# Side-chain replacements in a minibinder against a TetR-family regulator

The starting design is a 78-residue minibinder that lays two helices against a TetR-family transcriptional regulator from Desulfovibrionaceae and ends in an acidic tail. All structures and binding effects here come from computation rather than measurement.

Target: MSKRMDRISRREQIAEEALKLAAKGISSITMDKVSKACGIVPSALYRHYKNKDEILDGLRDLVRNKLLENAKLATAEENSPLSALKNLALRHADLLYNHPGIPRLLFSEAALEKNSIRRKTMLTVMNEYRSAAARIAGKGQELGEIRKDVTPEDVVFMLLGTVVPPSFLFHISNGEFDPRVQVKRNLVLFEEAVKFRNEDE

Starting design: GKSKKQLRLEAIKEIFEEEIEHYEKLSKSNNPEFKKFANKMIEQLKEMLPAIEELEEEEEDDDDDDDDDDDDDDDDDD

Structure prediction before any mutation:
Amino acid sequence: MSKRMDRISRREQIAEEALKLAAKGISSITMDKVSKACGIVPSALYRHYKNKDEILDGLRDLVRNKLLENAKLATAEENSPLSALKNLALRHADLLYNHPGIPRLLFSEAALEKNSIRRKTMLTVMNEYRSAAARIAGKGQELGEIRKDVTPEDVVFMLLGTVVPPSFLFHISNGEFDPRVQVKRNLVLFEEAVKFRNEDE
Amino acid sequence: GKSKKQLRLEAIKEIFEEEIEHYEKLSKSNNPEFKKFANKMIEQLKEMLPAIEELEEEEEDDDDDDDDDDDDDDDDDD
């Protein structure tokens, strides 16, 4: 491919290809396989990433940016915090569907030893994302849309429960169903659980 | 000792069991809507556990616990 893009764009292009490889498992990410996937010689790859660990760092940065952008777009597209949370879950399902390397990376790194640097770094990314969603939930509580007798963090825990299991089942079933259908069903129950009700006080 | 596959399976099961436990606490809420939501999520998580165990057993047959963290698996048919 063209070498006319700037250095940041080239590193991002390489990370995108590595994310595609991650769909087959994290062990598929090697310097040789990444250089082959990018159509470049290994020496060109080494100019951007010194080793596999640096590629994985770039991959986690890419995933972080995709998740945080998902939260921003969910808010920008909806007028209310509750609608933004539901949109965030639907957009999250789309993100995982279109980037099967993301769920593979998330589950693989979550299964590492608790003291693993890679697990800790990925958990930090997930916590940033959950914090962004929790701010949306807190705003919904301030505006009277979302009940105040649960924490914003519990609202987000419930929200992610609507999307992560269906997305995982979609991947292990080789795409036998549309996870977005299940997410939409889960969101009906989610909304009933978290919406403000006078009688719940 | 336990193999890498066994440790991975145990970690995944522990994560799902912790999620189920959290929803079980939520299901004891006085809020009937929380109970209904939590019970549905528990049902879904419990359905996933057998699928996760089946996936890990298939990877065990691949002998995936070799030291093949080499960045260059470059010997093959390019």

Binder helix 1 runs from target A110 and A111 to target F157 and M158. Helix 2 covers a largely nonpolar surface that includes target M158, P165, F168, L189 and F190. Each variant is built on and compared with the working design, the best so far.

## I15S + Q44E

Binder I15 packs against target A110, and Q44 hydrogen-bonds to target N186. After I15S + Q44E, the binder is predicted to bind far more loosely. No reliable pose emerges, so the loss of a hydrophobic side chain cannot be separated from the added charge. The starting design is retained.

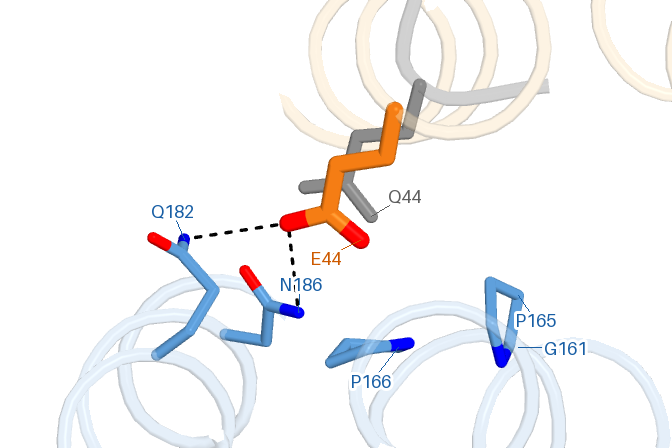
Q44E near target P165, Q182 and N186, with the old side chain gray, the new one orange and target residues blue. In every panel, a dashed line is a polar contact in that particular model; the discussion ignores those that don't recur across predictions.

## E19K + F37I + I52M

Binder E19 touches target F157, I52 touches target F168, and F37 sits among target M158, T162, L189 and F190. For this variant, we'd expect much weaker binding than the working design's. It has no dependable pose and is dropped. Shrinking F37 may underfill its site, although the other replacements could contribute.

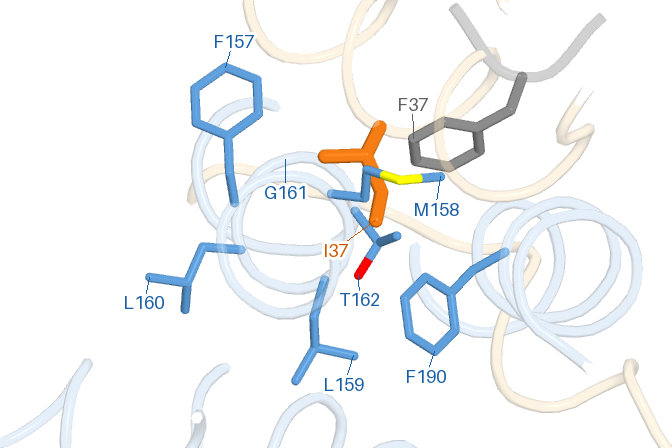
F37I laid onto the earlier design's pose, near target M158, T162 and F190.

## N31S

Binder N31, in the loop between the helices, only grazes target R147 and A193. The predicted verdict on N31S is strongly stabilizing for binding. S31 hydrogen-bonds to target R147, and binder F16 gains contact with target F107. The short hydroxyl side chain probably meets the arginine more readily than the longer amide does. This variant becomes the working design.

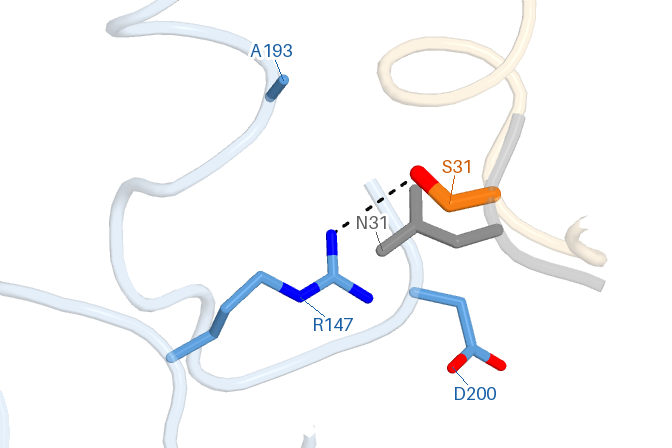
N31S beside target R147 and A193.

## Q44E

Binder Q44 hydrogen-bonds to target N186. Bearing Q44E alone, the binder is predicted to bind with about unchanged strength. In a shifted pose, E44 hydrogen-bonds to target Q182 and touches P165, while binder I15 and F16 lose their contacts. One polar partner may substitute for another. This casts suspicion on I15S in the earlier pair, though that pair lacked S31. The working design stands.

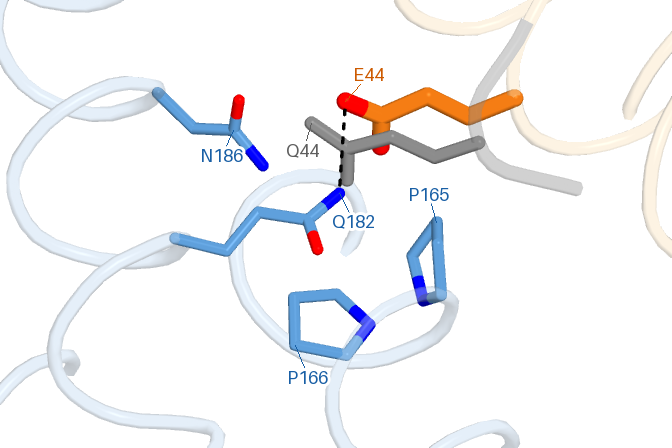
Q44E among target P165, Q182 and N186.

## I12H + F34L

Binder I12 barely reaches target A111, while F34 rests on target V150, M158 and A193. After I12H + F34L, the binder is predicted to bind more tightly. H12 packs against target F107 and A111, and L34 keeps only M158. The pose shifts, bringing binder I52 and L55 onto target F107. The histidine ring may suit this aromatic patch, or the smaller leucine may allow better seating. Both replacements are carried forward.

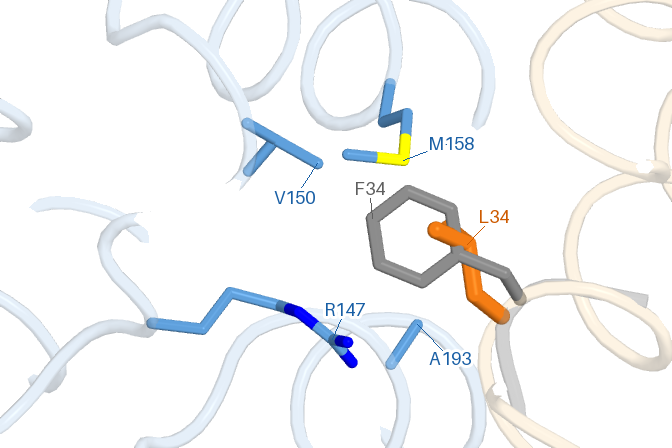
F34L near target R147, V150, M158 and A193.

## L45M + I52W

Binder L45 grazes target P165, and I52 contacts target F107. We'd expect this variant to bind on par with the working design. M45 finds no steady partner, while W52 spans target F107 and F168. As the pose moves, binder Y23 loses target M158 and L55 loses F107, possibly offsetting the larger ring's contact. Neither replacement is kept.

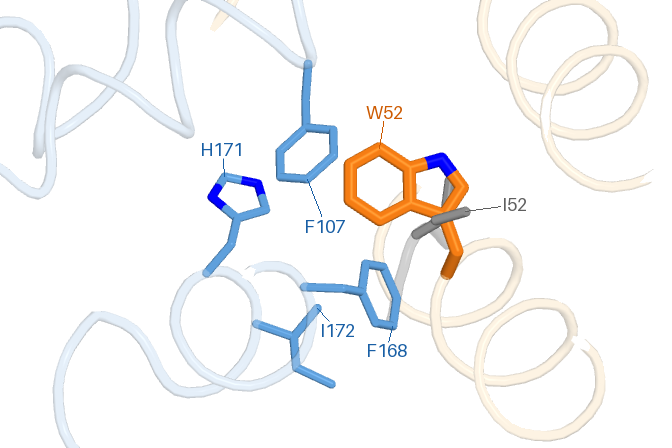
I52W beside target F107, F168 and I172.

## E33Q + L55Q + D62M

Binder E33 touches target E192 and forms a salt bridge with R197. Binder L55 lies on target F107 and F168, and D62 skims target K24 and S27. The combination is predicted to be neutral for binding. In a shifted pose, Q33 keeps both neighbors without the salt bridge, Q55 moves to target I172, and the M62 backbone hydrogen-bonds to target S27. The salt bridge thus appears dispensable in this setting. The working design is unchanged.

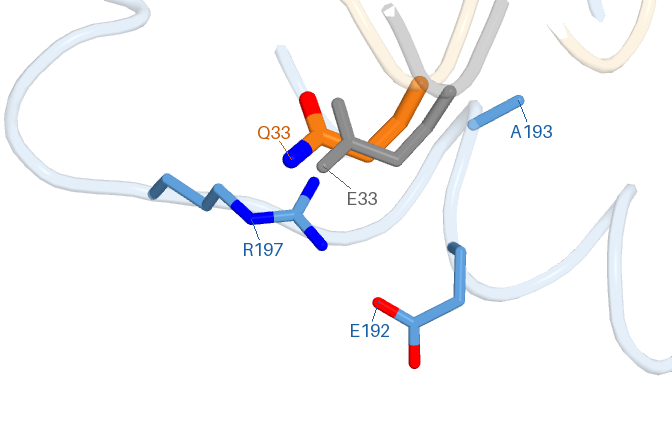
E33Q next to target E192, A193 and R197.

## A11D + E19D + L55V

Binder A11 contacts target A111, E19 contacts target F157, and L55 contacts target F107 and F168. Bearing these replacements, the binder is expected to bind about as strongly as before. Both aspartates keep their predecessors' partners, and V55 meets target I172 as the pose shifts. These positions seem to allow some variety, but the variant is not adopted.

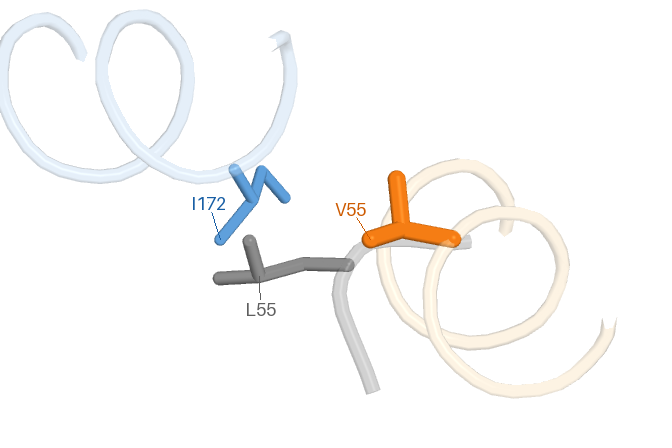
L55V near target I172, with the old binder laid onto the new pose.

## E33K + L34F + M41S

Binder E33 pairs with target R197, L34 touches target M158, and M41 lies against target G161 and N186. After these replacements, the binder is predicted to bind much more loosely. No credible pose is found, and the variant is discarded. Earlier designs accommodate F34, so likelier causes are lysine facing the target arginine or serine leaving a gap over the glycine.

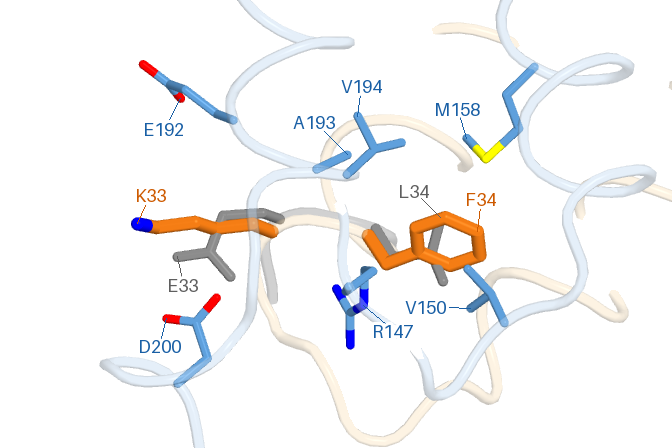
L34F and E33K near target R147, M158, E192 and A193.

## H22Q

Binder H22 hydrogen-bonds to target D154 and packs against F157. For H22Q, we'd expect binding comparable to the working design's. Q22 keeps the F157 contact without the hydrogen bond, suggesting that this bond is not essential. The pose shifts, with binder F16 reaching target F168 while I52 and L55 leave target F107. H22 stays.

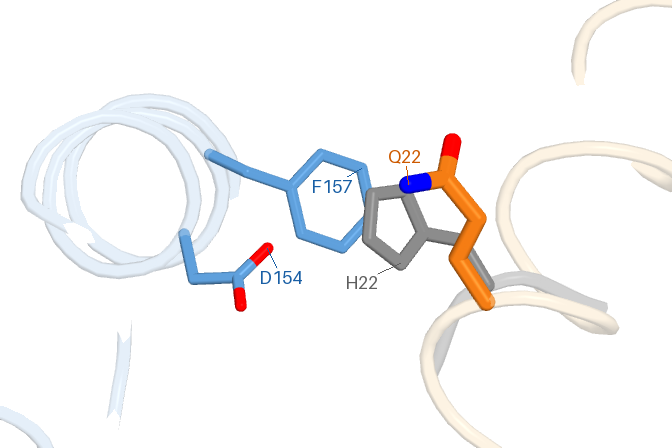
H22Q beside target D154 and F157.

## H12R + E33T + M48D

Binder H12 contacts target F107 and A111, E33 pairs with target R197, and M48 covers target P165 and F168. The predicted effect is strongly destabilizing. The variant has no reliable pose and is set aside. Placing aspartate on a nonpolar patch would carry a desolvation cost, a plausible cause that these combined replacements do not isolate.

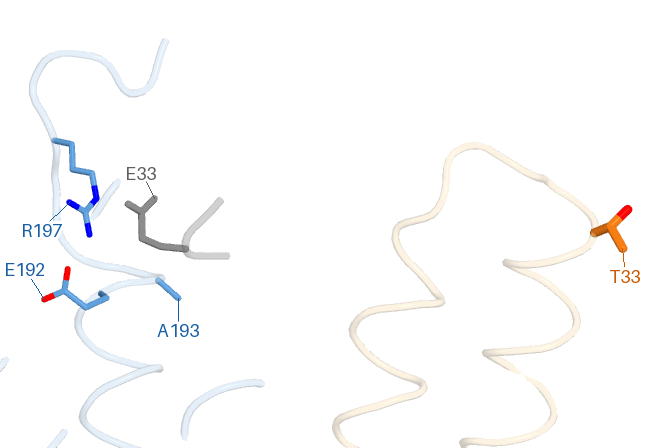
E33T laid onto the earlier design's pose, near target E192, A193 and R197.

## L26I + F37E + E58Y

Binder L26 touches target F157 and M158, F37 contacts target M158, T162, L189, F190 and A193, and E58 has no steady partner. Bearing these replacements, the binder is predicted to bind far less strongly. No trustworthy pose results. Burying a carboxylate in the hydrophobic site of F37 is the most plausible cause, though it is not tested alone. The working design stands.

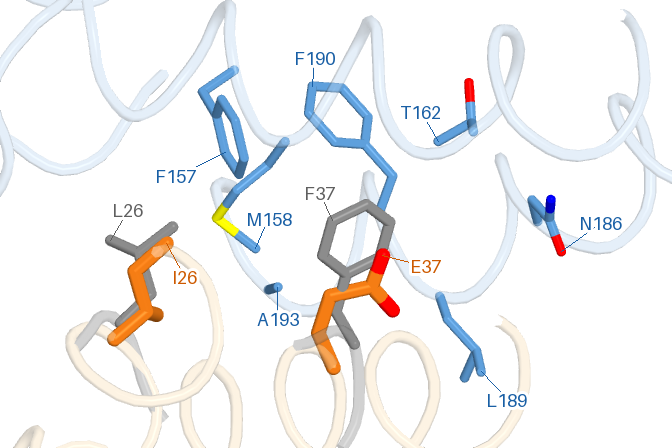
F37E and L26I near target F157, M158, L189 and F190.

## L26Y

Binder L26 rests on target F157 and M158. After L26Y, the binder is expected to bind about as before. Y26 touches target V150, D154 and M158 and hydrogen-bonds to D154, which also gains a salt bridge from binder K25. However, the shifted pose costs binder Y23 its hydrogen bond to the target F157 backbone, and H12 loses target F107. Gains and losses may cancel, and L26 is retained.

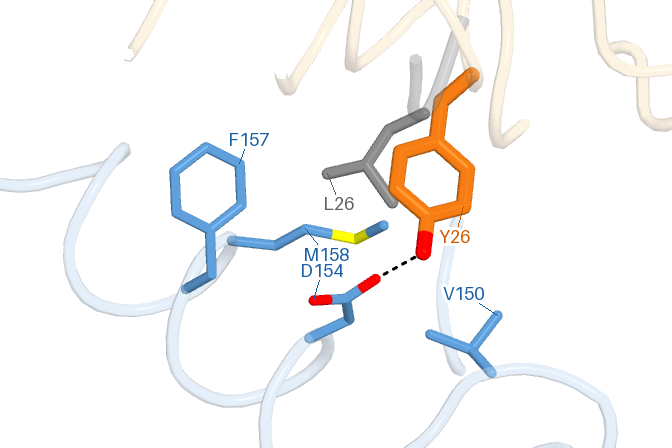
L26Y among target V150, D154, F157 and M158.

## L26F + K36M

Binder L26 contacts target F157 and M158, and K36 lies along target L189. We'd expect this variant to roughly match the working design in binding. F26 touches target D154 and F157, while M36 keeps L189, suggesting that this contact needs a nonpolar stretch of side chain more than a charge. Binder Y23 again loses its hydrogen bond. The pair is not carried forward.

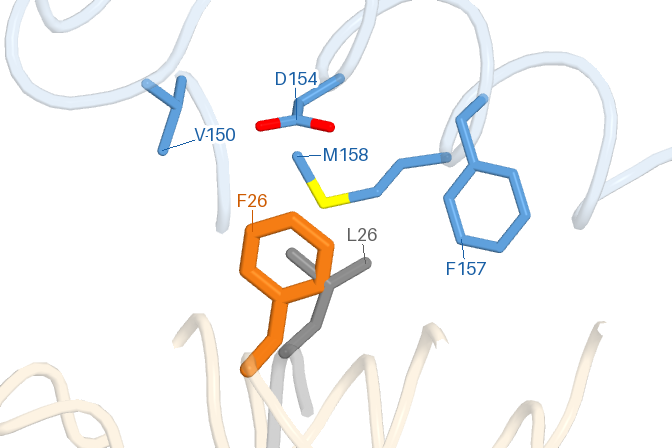
L26F near target D154, F157 and M158.

## F37I + L55K

Binder F37 occupies the site around target M158, T162 and F190, while L55 touches target F107 and F168. This pair is predicted to destabilize binding greatly. In a shifted pose, I37 keeps most neighbors but loses target T162, and K55 touches target I172 while approaching the like-charged R104. A poorer fit of the branched isoleucine, charge repulsion, or both may be responsible. The variant is dropped.

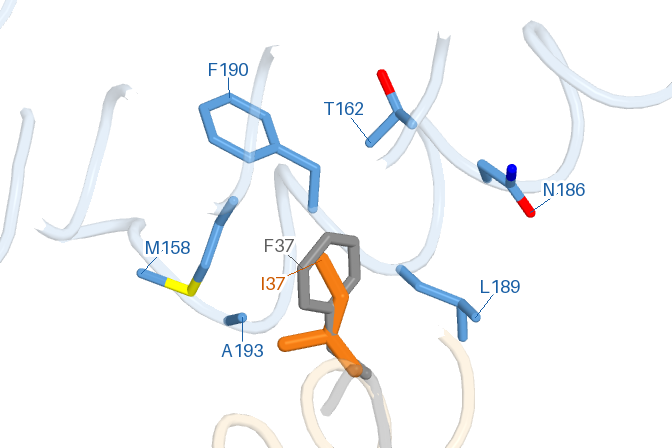
F37I among target M158, T162, L189 and F190.

## A11L + M41L

Binder A11 touches target A111, and M41 touches target G161 and N186. Bearing A11L + M41L, the binder is expected to bind less strongly. L11 keeps A111, but L41 retains only G161. The pose moves, and binder H12, I15 and L26 each lose a contact while others gain some. Branched leucine may fit over the glycine less well than flexible methionine, although A11L could contribute. Neither is kept.

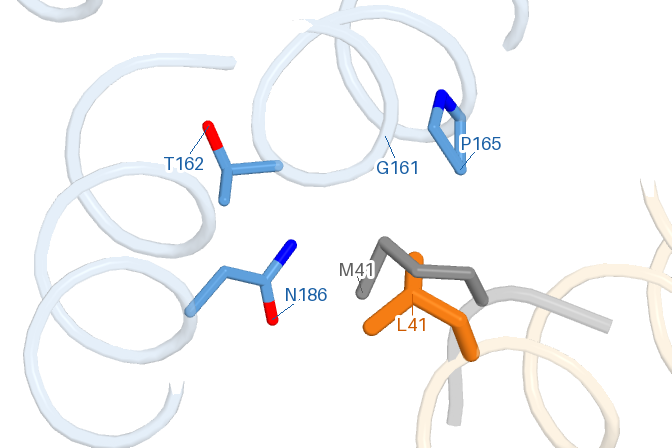
M41L near target G161, P165 and N186.

## F37M + L45I + D63H

Binder F37 sits in its hydrophobic site, L45 grazes target P165, and D63 hydrogen-bonds to target S27. After these replacements, the binder is predicted to bind much as before. The pose shifts, I45 remains marginal, and H63 hydrogen-bonds to target R104. M37 contacts the same residues as I37, so losing target T162 does not by itself explain the earlier decline. Methionine may adapt better, or new contacts from binder H12 and F16 may compensate. The working design stands.

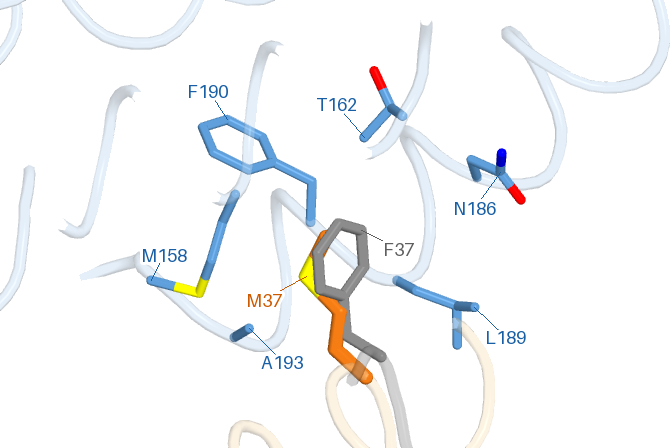
F37M among target M158, L189, F190 and A193.

## A11Y + K36Y + Q44E

Binder A11 touches target A111, K36 touches target L189, and Q44 hydrogen-bonds to target N186. For this variant, we'd expect stronger binding than the working design's. Y11 covers target A110 and A111, Y36 keeps L189, and E44 only brushes Q182 and N186. The shifted pose brings binder K4 and L7 onto target L112, although R8 nears the like-charged target R104. Since Q44E alone is predicted to be neutral in an earlier background, added tyrosine packing is a plausible but unisolated cause. All three are carried forward.

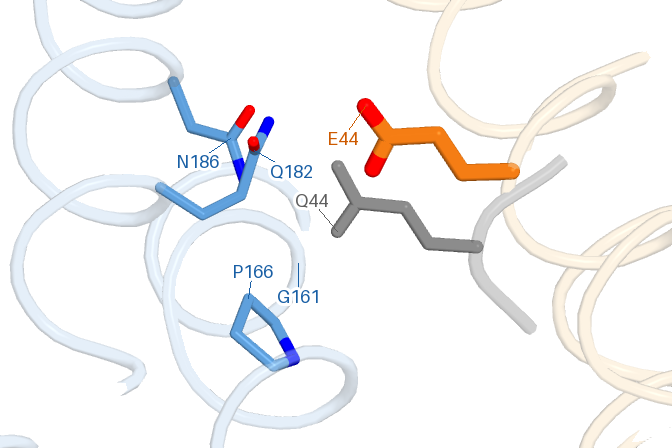
Q44E near target Q182 and N186.

## Final design

The best design overall carries A11Y + I12H + N31S + F34L + K36Y + Q44E. It has a confidently modelled interface and is predicted to bind far more strongly than the starting design.

Final design: GKSKKQLRLEYHKEIFEEEIEHYEKLSKSNSPELKYFANKMIEELKEMLPAIEELEEEEEDDDDDDDDDDDDDDDDDD

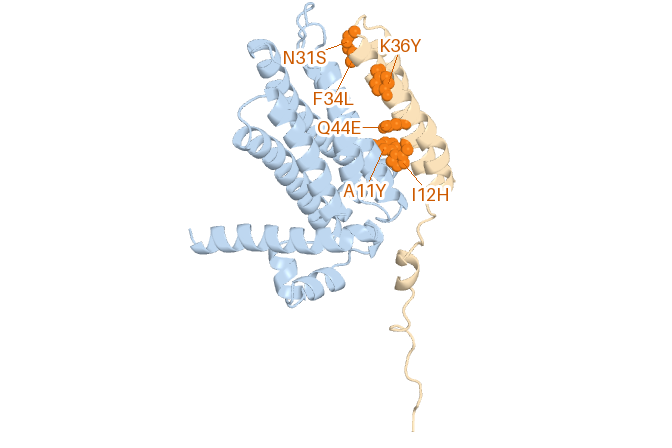
The whole final complex, with the target pale blue, the binder pale orange and side chains that differ from the start as orange spheres.

## What the target wants from a binder

The predictions favor a hydrophobic face on binder helix 2. Position 37 suits phenylalanine, or possibly methionine, against target M158, L189 and F190. Methionines at 41 and 48 cover target G161 and the P165/F168 patch, with L34 on target M158 and Y36 on target L189. In the loop, serine at 31 hydrogen-bonds to target R147 and gives the only predicted gain traceable to a single replacement.

On helix 1, the predictions favor rings at 11 and 12 against target F107, A110 and A111, though each arrives with other changes. Binder E19, H22, Y23 and L26 surround target F157. Positions 22, 26 and 44 tolerate the alternatives tested singly, and an extra contact often comes at the price of another.

The predictions argue against acidic residues at binder positions 37 and 48, isoleucine at 37, serine at 15, serine or leucine at 41, and lysine at 33 or 55 near target arginines. These cautions all come from combined replacements, so they are best applied as a general preference for filling nonpolar sites and avoiding buried or repelling charges.